Substitutions in a minibinder for a VRR-NUC domain protein

The target is a VRR-NUC domain-containing protein from Roseateles.

Target sequence: MTDGFENCVCKLLEAEGYWVRRGVRVNLTQDEKRAIGKTSAPRPIVDLVALHFGRNELLALEAKSYADTPGVKLAQMQEEHEVPAGRFKLFTSERYRTVVLERLKQDLIEGGMANAQSTLTLGLLAGKVNQGQSQAIRDLMAARGWLFWSPDDVKAKMAALQD

Starting binder sequence: DEEDFEEMIEIMQSALESSTIEELENSLDFRELFKEALKKSNLSEESKKKLNKKFDELIKRYEKKLKEKQ

Modelled complex:
Amino acid sequence: MTDGFENCVCKLLEAEGYWVRRGVRVNLTQDEKRAIGKTSAPRPIVDLVALHFGRNELLALEAKSYADTPGVKLAQMQEEHEVPAGRFKLFTSERYRTVVLERLKQDLIEGGMANAQSTLTLGLLAGKVNQGQSQAIRDLMAARGWLFWSPDDVKAKMAALQD
Amino acid sequence: DEEDFEEMIEIMQSALESSTIEELENSLDFRELFKEALKKSNLSEESKKKLNKKFDELIKRYEKKLKEKQ
Repeated sequence: MTDGFENCVCKLLEAEGYWVRRGVRVNLTQDEKRAIGKTSAPRPIVDLVALHFGRNELLALEAKSYADTPGVKLAQMQEEHEVPAGRFKLFTSERYRTVVLERLKQDLIEGGMANAQSTLTLGLLAGKVNQGQSQAIRDLMAARGWLFWSPDDVKAKMAALQD
Repeated sequence: DEEDFEEMIEIMQSALESSTIEELENSLDFRELFKEALKKSNLSEESKKKLNKKFDELIKRYEKKLKEKQ
């Protein structure tokens, strides 16, 4: 079944000039799996990978509606985990983030979708944020250099396309 | 697959008119990557020929635009 929120944000990314791939598995080596303490775990999956050819910019994105939850909470994004855990591992575990994103970029270079000069930016595209926390999350993400689309951002972008 | 290549071409077409010199140059750097990926694909020779033709035409437009801005 196709995720309606993912479909929506993919179209928004394409309108901004990105070529988007979904459900991208990251082919960690055994050494890399040991580095994150996950020697027997399945390969990480990044919800969306987006390439902007002109800017030579890659985005690695978690993209979820979060409709069946109270929404993304600031506290969830601020956690720091030495051992990767939880649904926000790319944001809460520096070890996991570093190993996974570096391997992702190498996989993309080998597949012909990136080069050594490609930048890679981590981001979160959220369909729901806990009441009153959007600005705090935005500030956190900006301080870390991470992309963030709040539900209001998504709505505004959709309205702009319909004009 | 064929849809992936078509989508890539469409995105590059849409970006052409608003591209800066740097963006045109960066986009042109992907030319050989596209050709190699298409060559390695399991698409029919007819589909590869069609996609190569579309892509070559797109690259010519990118090169022309770059020359105009320089």

All structures and binding outcomes here are predicted, not measured.

The first trial changes the binder's Ile11 to Asn, Glu23 to Tyr, Asn26 to Gln and Ser27 to Ile. Ile11 rests on target Gly17, Tyr18 and Trp19; the others meet target Gly54, with Asn26 and Ser27 hydrogen-bonding to its backbone. The variant is predicted to associate far less readily than the starting design, which remains the parent sequence. No reliable pose emerges, perhaps because both contacting helices are disturbed at once.

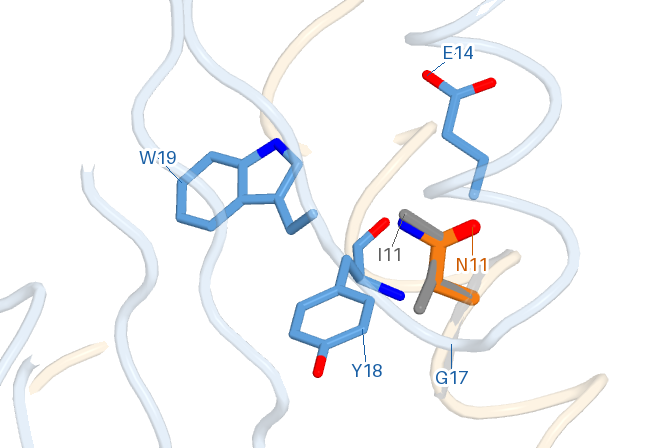
Ile11 to Asn, overlaid on the parent pose near target Gly17, Tyr18 and Trp19, with the old side chain gray, the new orange and target residues blue. Throughout, dashed lines are the polar contacts of just the one model drawn; the text counts only contacts that most of the models share.

The second trial changes Glu7 to Gln and Met8 to Gln. Both original residues touch target Trp19; Glu7 also lies near the like-charged target Glu14, and Met8 meets target Phe53. Predicted affinity decreases. The complex cannot be placed with confidence, but a polar amide plausibly suits two aromatic rings less well than methionine does.

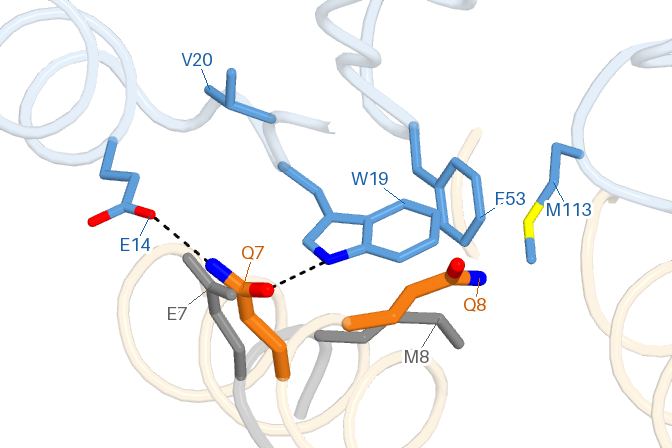
Glu7 to Gln and Met8 to Gln, with target Glu14, Trp19 and Phe53.

The third trial changes Phe5 to Ile, in helix 1, and Leu33 to Ser, in helix 2. Phe5 has no steady contact, while Leu33 lies against target Gly112. With these substitutions, binding is expected to improve greatly, and the variant becomes the parent sequence. Ile5 stays unengaged, but Ser33 hydrogen-bonds to the backbone of target Gly112, and binder Phe30 gains target Met113. Serine is the likelier cause, since a small hydroxyl group can approach the exposed backbone of a glycine loop.

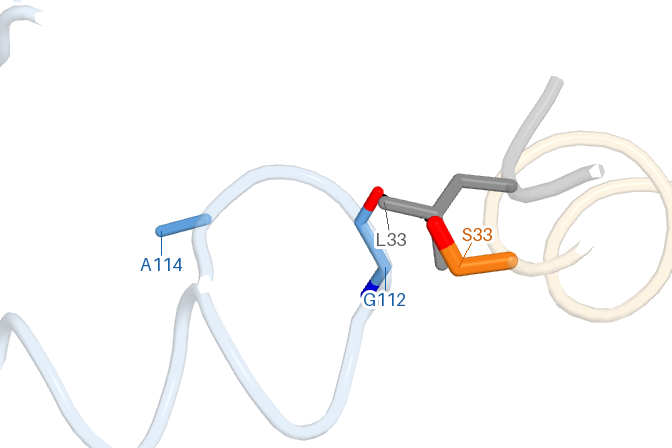
Leu33 to Ser, with target Gly112 and Ala114.

The fourth trial changes Phe30 to His and Ser33 to Lys. Phe30 sits among target Phe53, Asn56, Met113 and Ala114, and Ser33 bonds to target Gly112. The variant is predicted to associate far less readily. His30 hydrogen-bonds to target Asn56 but leaves Met113, and Lys33 loses the backbone bond. The new polar contact apparently cannot repay these losses.

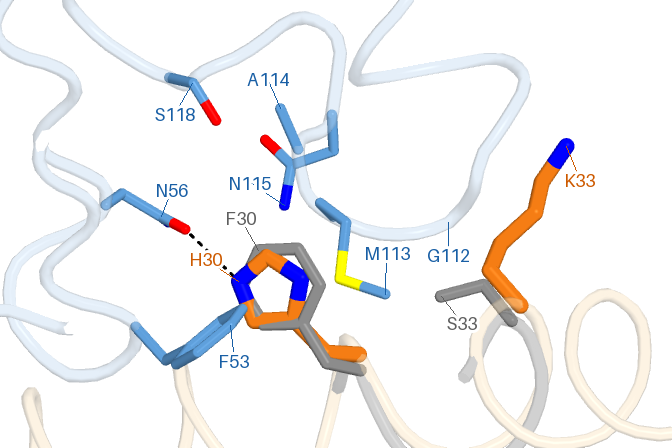
Phe30 to His and Ser33 to Lys, with target Phe53, Asn56 and Gly112.

The fifth trial changes Asp4 to Leu and Ser27 to Arg. Asp4 makes a backbone hydrogen bond with target Trp19, and Ser27 bonds to the backbone of target Gly54. Computed affinity falls steeply. No dependable pose results; arginine may be too long for a position so near the target's main chain.

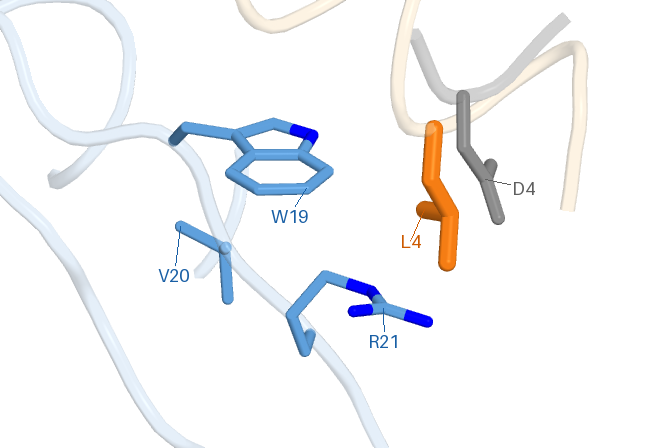
Asp4 to Leu, overlaid on the parent pose near target Trp19 and Arg21.

The sixth trial changes Ile11 to Val and Glu36 to Lys. Ile11 touches target Glu14, Gly17, Tyr18 and Trp19, while Glu36 has no steady partner. Binding is expected to be about the same, and the parent sequence is kept. Val11 retains all but target Glu14, suggesting that isoleucine's extra carbon matters little.

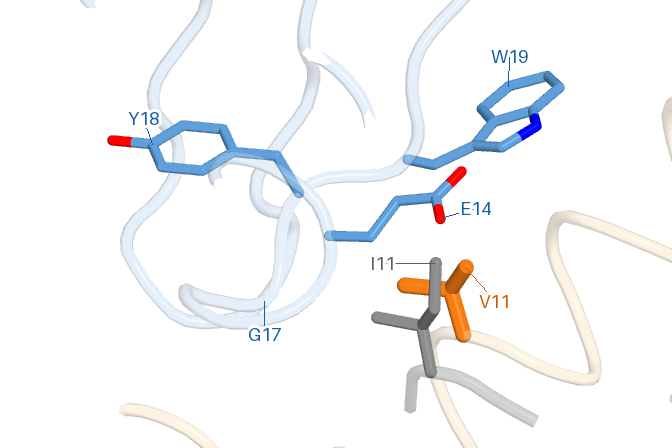
Ile11 to Val, with target Gly17, Tyr18 and Trp19.

The seventh trial changes Glu7 to Lys, near target Glu14, and Ser27 to Gln, at the bond to target Gly54. The variant is predicted to associate less readily. Lys7 forms a salt bridge with target Glu14, but Gln27 only grazes target Phe53 and Gly54, and binder Ile11 leaves target Tyr18. The charge pair may be worth less than the lost bond and packing.

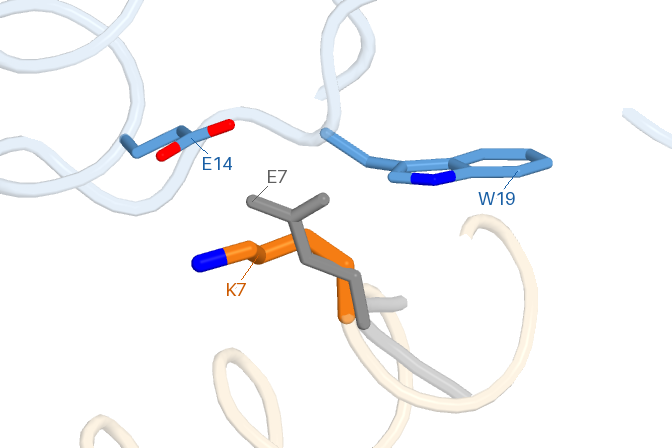
Glu7 to Lys, with target Glu14 and Trp19.

The eighth trial changes Ser27 to Glu and Phe30 to Trp. Ser27 bonds to target Gly54, and Phe30 spans the target loops carrying Phe53 and Ala114. Predicted affinity drops sharply. No pose is trustworthy, though two larger side chains could crowd helix 2 off these loops.

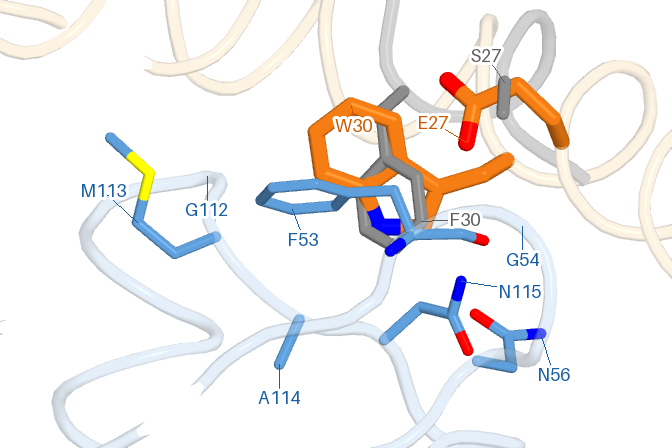
Ser27 to Glu and Phe30 to Trp, with target Phe53, Gly54 and Ala114.

The ninth trial changes Ile11 to Asn and Phe30 to Gln, replacing residues that lie against target Trp19 and Phe53, respectively. Binding is expected to be severely compromised. The model settles on no clear arrangement; making both nonpolar contacts polar probably reduces the benefit of burying them.

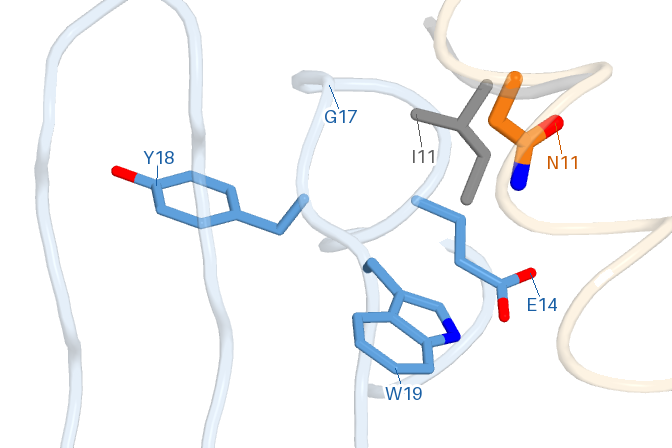
Ile11 to Asn, overlaid on the parent pose near target Tyr18 and Trp19.

The tenth trial changes Ile11 to Tyr and Phe30 to Leu. Ile11 covers target Glu14 and Gly17 through Trp19, while Phe30 meets target Phe53, Asn56, Met113 and Ala114. The variant is predicted to associate more readily and becomes the parent sequence. Tyr11 hydrogen-bonds to the backbones of target Gly17 and Phe53 and touches Tyr18, Trp19 and Phe53. Leu30 fits against target Phe53, Ala114 and Asn115, and binder Ala37 reaches target Gly111. Either tyrosine's combination of ring and hydroxyl or leucine's smaller nonpolar shape could be responsible.

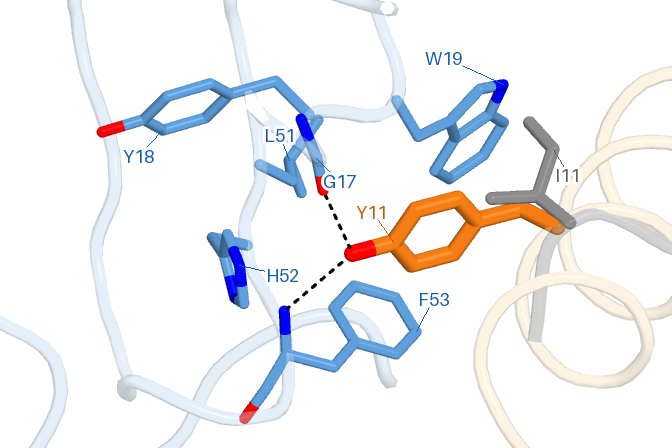
Ile11 to Tyr, with the old binder overlaid on the new pose near target Gly17, Trp19 and Phe53.

The eleventh trial changes Glu7 to Lys, Tyr11 to Ile, Leu30 to Phe and Phe34 to Arg. Glu7 touches target Trp19, Tyr11 and Leu30 hold the contacts just described, and Phe34 brushes target Gly112. Modelled affinity decreases. Lys7 again pairs with target Glu14 and Phe30 packs broadly, but Arg34 scarcely engages and Ile11 lacks tyrosine's hydrogen bonds. Undoing the previous substitutions may explain the decline.

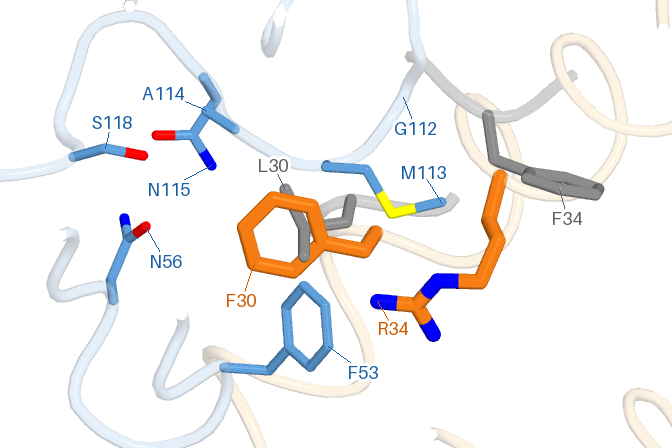
Leu30 to Phe and Phe34 to Arg, with target Phe53, Gly112 and Met113.

The twelfth trial changes Glu22 to Leu and Ser27 to Asn. In this parent sequence both only skim target Gly54, and Ser27 also grazes target Phe53. Binding is expected to suffer greatly. No reliable pose remains, and such faint original contacts do not explain the size of the loss.

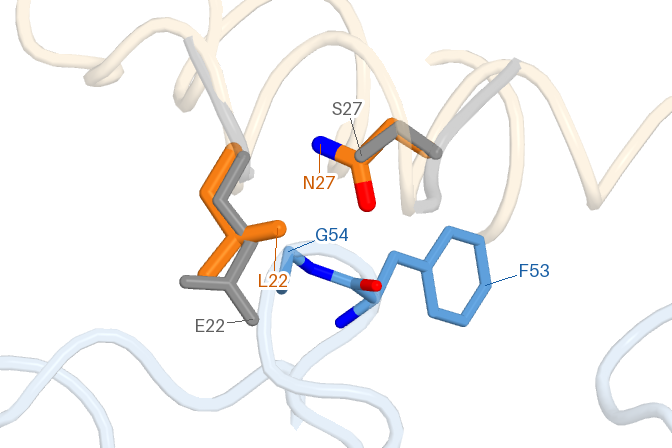
Glu22 to Leu and Ser27 to Asn, overlaid on the parent pose near target Phe53 and Gly54.

The thirteenth trial changes Glu7 to Leu, Asn26 to Val, Leu30 to Val and Ser33 to Arg. Their respective target partners include Trp19, the Gly54 backbone, Phe53 and Gly112. The variant is predicted to associate far less readily. Its placement is uncertain, but valine's side chain cannot replace the Asn26 hydrogen bond, and arginine may overfill position 33.

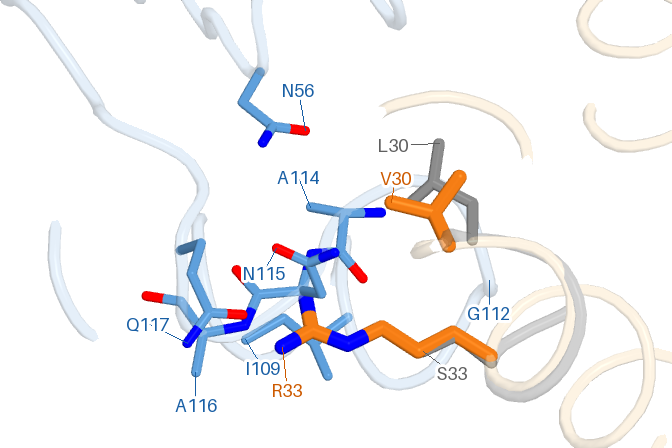
Leu30 to Val and Ser33 to Arg, overlaid on the parent pose near target Gly112, Ala114 and Asn115.

The fourteenth trial changes Ile5 to Tyr, Glu25 to Lys, Ser27 to Val and Glu32 to Pro. Ser27 lightly touches target Phe53 and Gly54; the rest have no steady contacts. Predicted affinity increases, and all four substitutions enter the parent sequence. Tyr5 hydrogen-bonds to the backbone of target Gly111 and lies against Met113, while Val27 rests on target Phe53. Binder Met8 and Leu30 also gain target Met113. Lys25 and Pro32 remain unengaged, so Tyr5 and Val27 are the likelier contributors.

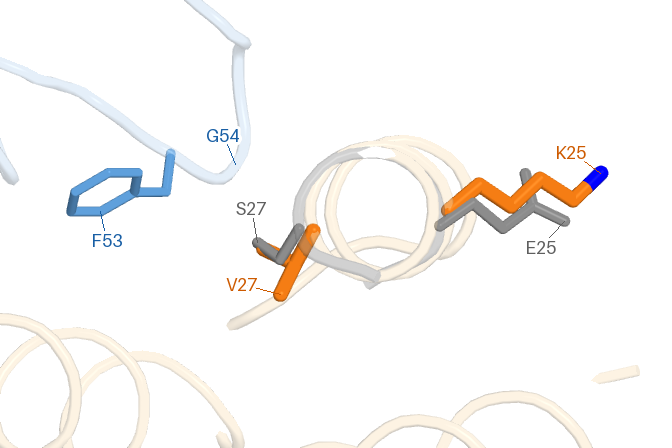
Ser27 to Val and Glu25 to Lys, with target Phe53 and Gly54.

The fifteenth trial changes Asp4 to Glu and Tyr11 to Ala. Asp4 now forms a salt bridge with target Arg21, and Tyr11 covers target Gly17, Tyr18 and Trp19 without its earlier hydrogen bonds. Binding is expected to be essentially unchanged, and the parent sequence stays. Glu4 keeps the bridge and adds packing with target Trp19, Arg21 and Met113, while Ala11 touches only Trp19. The effects may cancel, or the ring may now be dispensable.

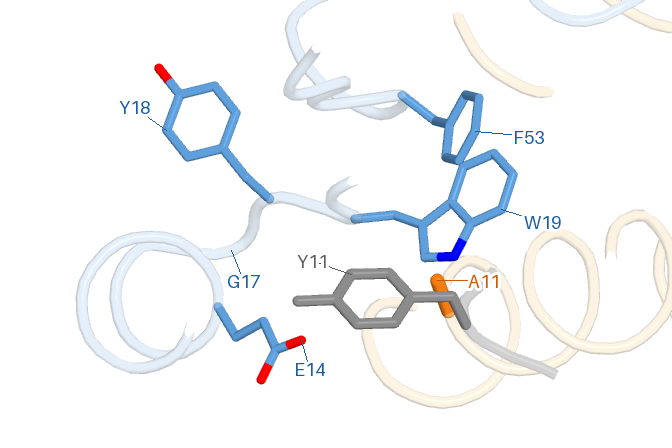
Tyr11 to Ala, with target Gly17, Tyr18 and Trp19.

The sixteenth trial changes Asn26 to Gln and Leu30 to Val. Asn26 bonds to the backbone of target Gly54, and Leu30 meets target Phe53, Met113 and Ala114. The variant is predicted to associate less readily. Gln26 loses the bond, Val30 merely brushes target Asn115, and binder Ser33 loses its bonds to the backbones of target Ile109 and Ala114. Glutamine seems too long and valine too short.

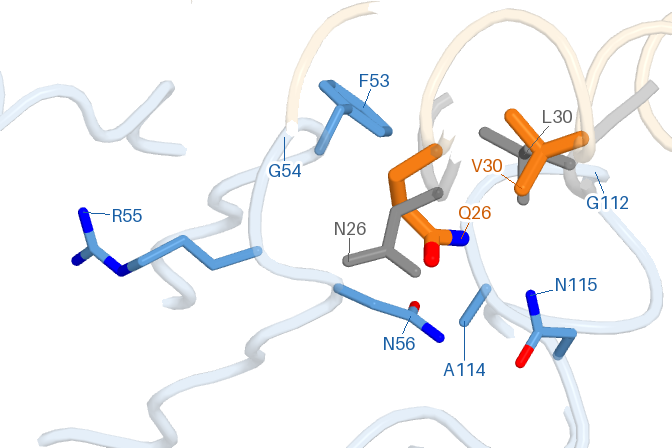
Asn26 to Gln and Leu30 to Val, with target Phe53, Gly54 and Asn115.

The seventeenth trial changes Tyr11 to His, Glu23 to Arg, Asp29 to Ala and Ala37 to Lys. Tyr11 covers target Gly17 through Trp19, Glu23 meets target Gly54, Asp29 grazes target Asn115, and Ala37 sits on target Gly111. Computed affinity decreases greatly. No convincing pose is found; long, charged side chains may fit poorly against the two glycines.

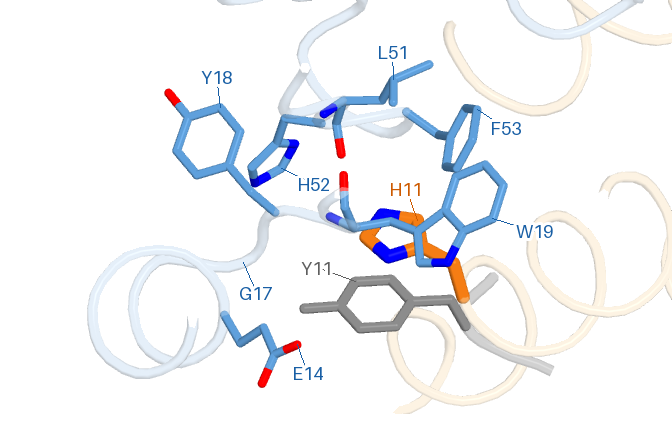
Tyr11 to His, overlaid on the parent pose near target Gly17, Tyr18 and Trp19.

The eighteenth trial changes Met8 to Phe, Tyr11 to Ile, Glu22 to Lys and Ser33 to Leu. Met8 lies among target Trp19, Phe53 and Met113, Tyr11 covers target Gly17 through Trp19, Glu22 skims target Gly54, and Ser33 bonds to target Ile109 and Ala114. Binding is expected to be badly compromised. Phe8 leaves target Trp19, Ile11 touches target Trp19 and Phe53, and Lys22 stays marginal. Leu33 trades its bonds for contact with target Asn115, and binder Tyr5 releases target Gly111. A looser hold on this stretch of backbone is a plausible cause.

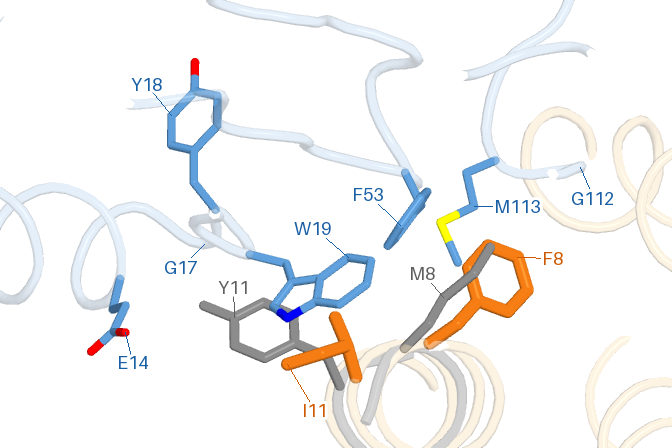
Met8 to Phe and Tyr11 to Ile, with target Trp19, Phe53 and Met113.

The nineteenth trial changes Tyr5 to Phe and Glu46 to Lys. Tyr5 bonds to target Gly111 and touches Met113; Glu46, in helix 3, has no steady partner. The variant is predicted to associate about as readily as the parent sequence, which is kept. Lys46 is unengaged and Phe5 only grazes target Gly111, so the tyrosine bond appears inessential, perhaps offset by new contacts of binder Met8 and Ser33 with target Gly112.

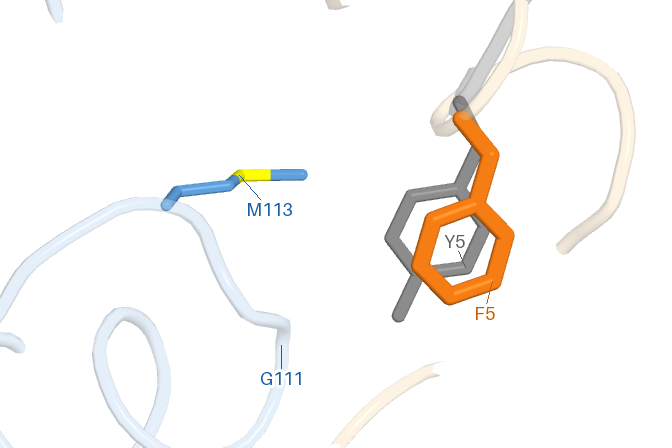
Tyr5 to Phe, with target Gly111 and Met113.

The best design is that of the fourteenth trial. It has a confidently modelled interface and is predicted to bind far better than the start.

Final binder sequence: DEEDYEEMIEYMQSALESSTIEELKNVLDLRPSFKEALKKSNLSEESKKKLNKKFDELIKRYEKKLKEKQ

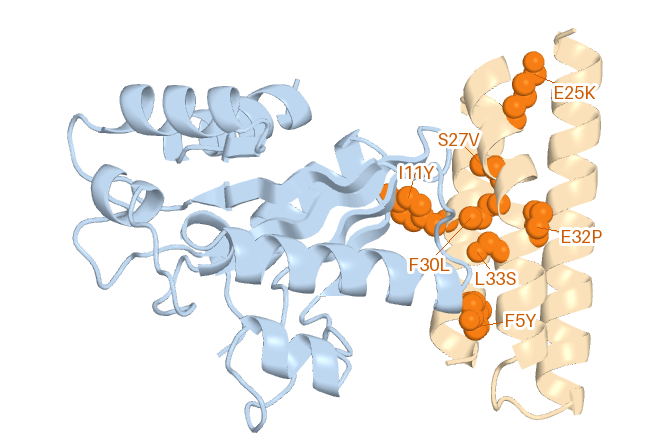
The final complex, with the target pale blue, the binder pale orange and side chains that differ from the start as orange spheres.

The predictions favor a binder that covers target Trp19, Phe53 and Met113 with nonpolar side chains and reaches the nearby backbone with short polar ones, although no substitution is tested alone. On binder helix 1, this means a flexible Met8 and an acid at position 4 facing target Arg21. Tyrosine suits positions 5 and 11, but Phe5 and small nonpolar residues at 11 can be tolerated. On helix 2, the favored set is Asn26 for the backbone of target Gly54, a compact Val or Ser at 27, Leu at 30, and Ser33 for the backbones of target Ile109 and Ala114.

The predictions disfavor variants carrying polar residues at 8 or 30, Asn or His at 11, Trp or Val at 30, replacements for Asn26, or larger side chains at 27 or 33. A salt bridge from position 7 to target Glu14 does not rescue either variant that forms it.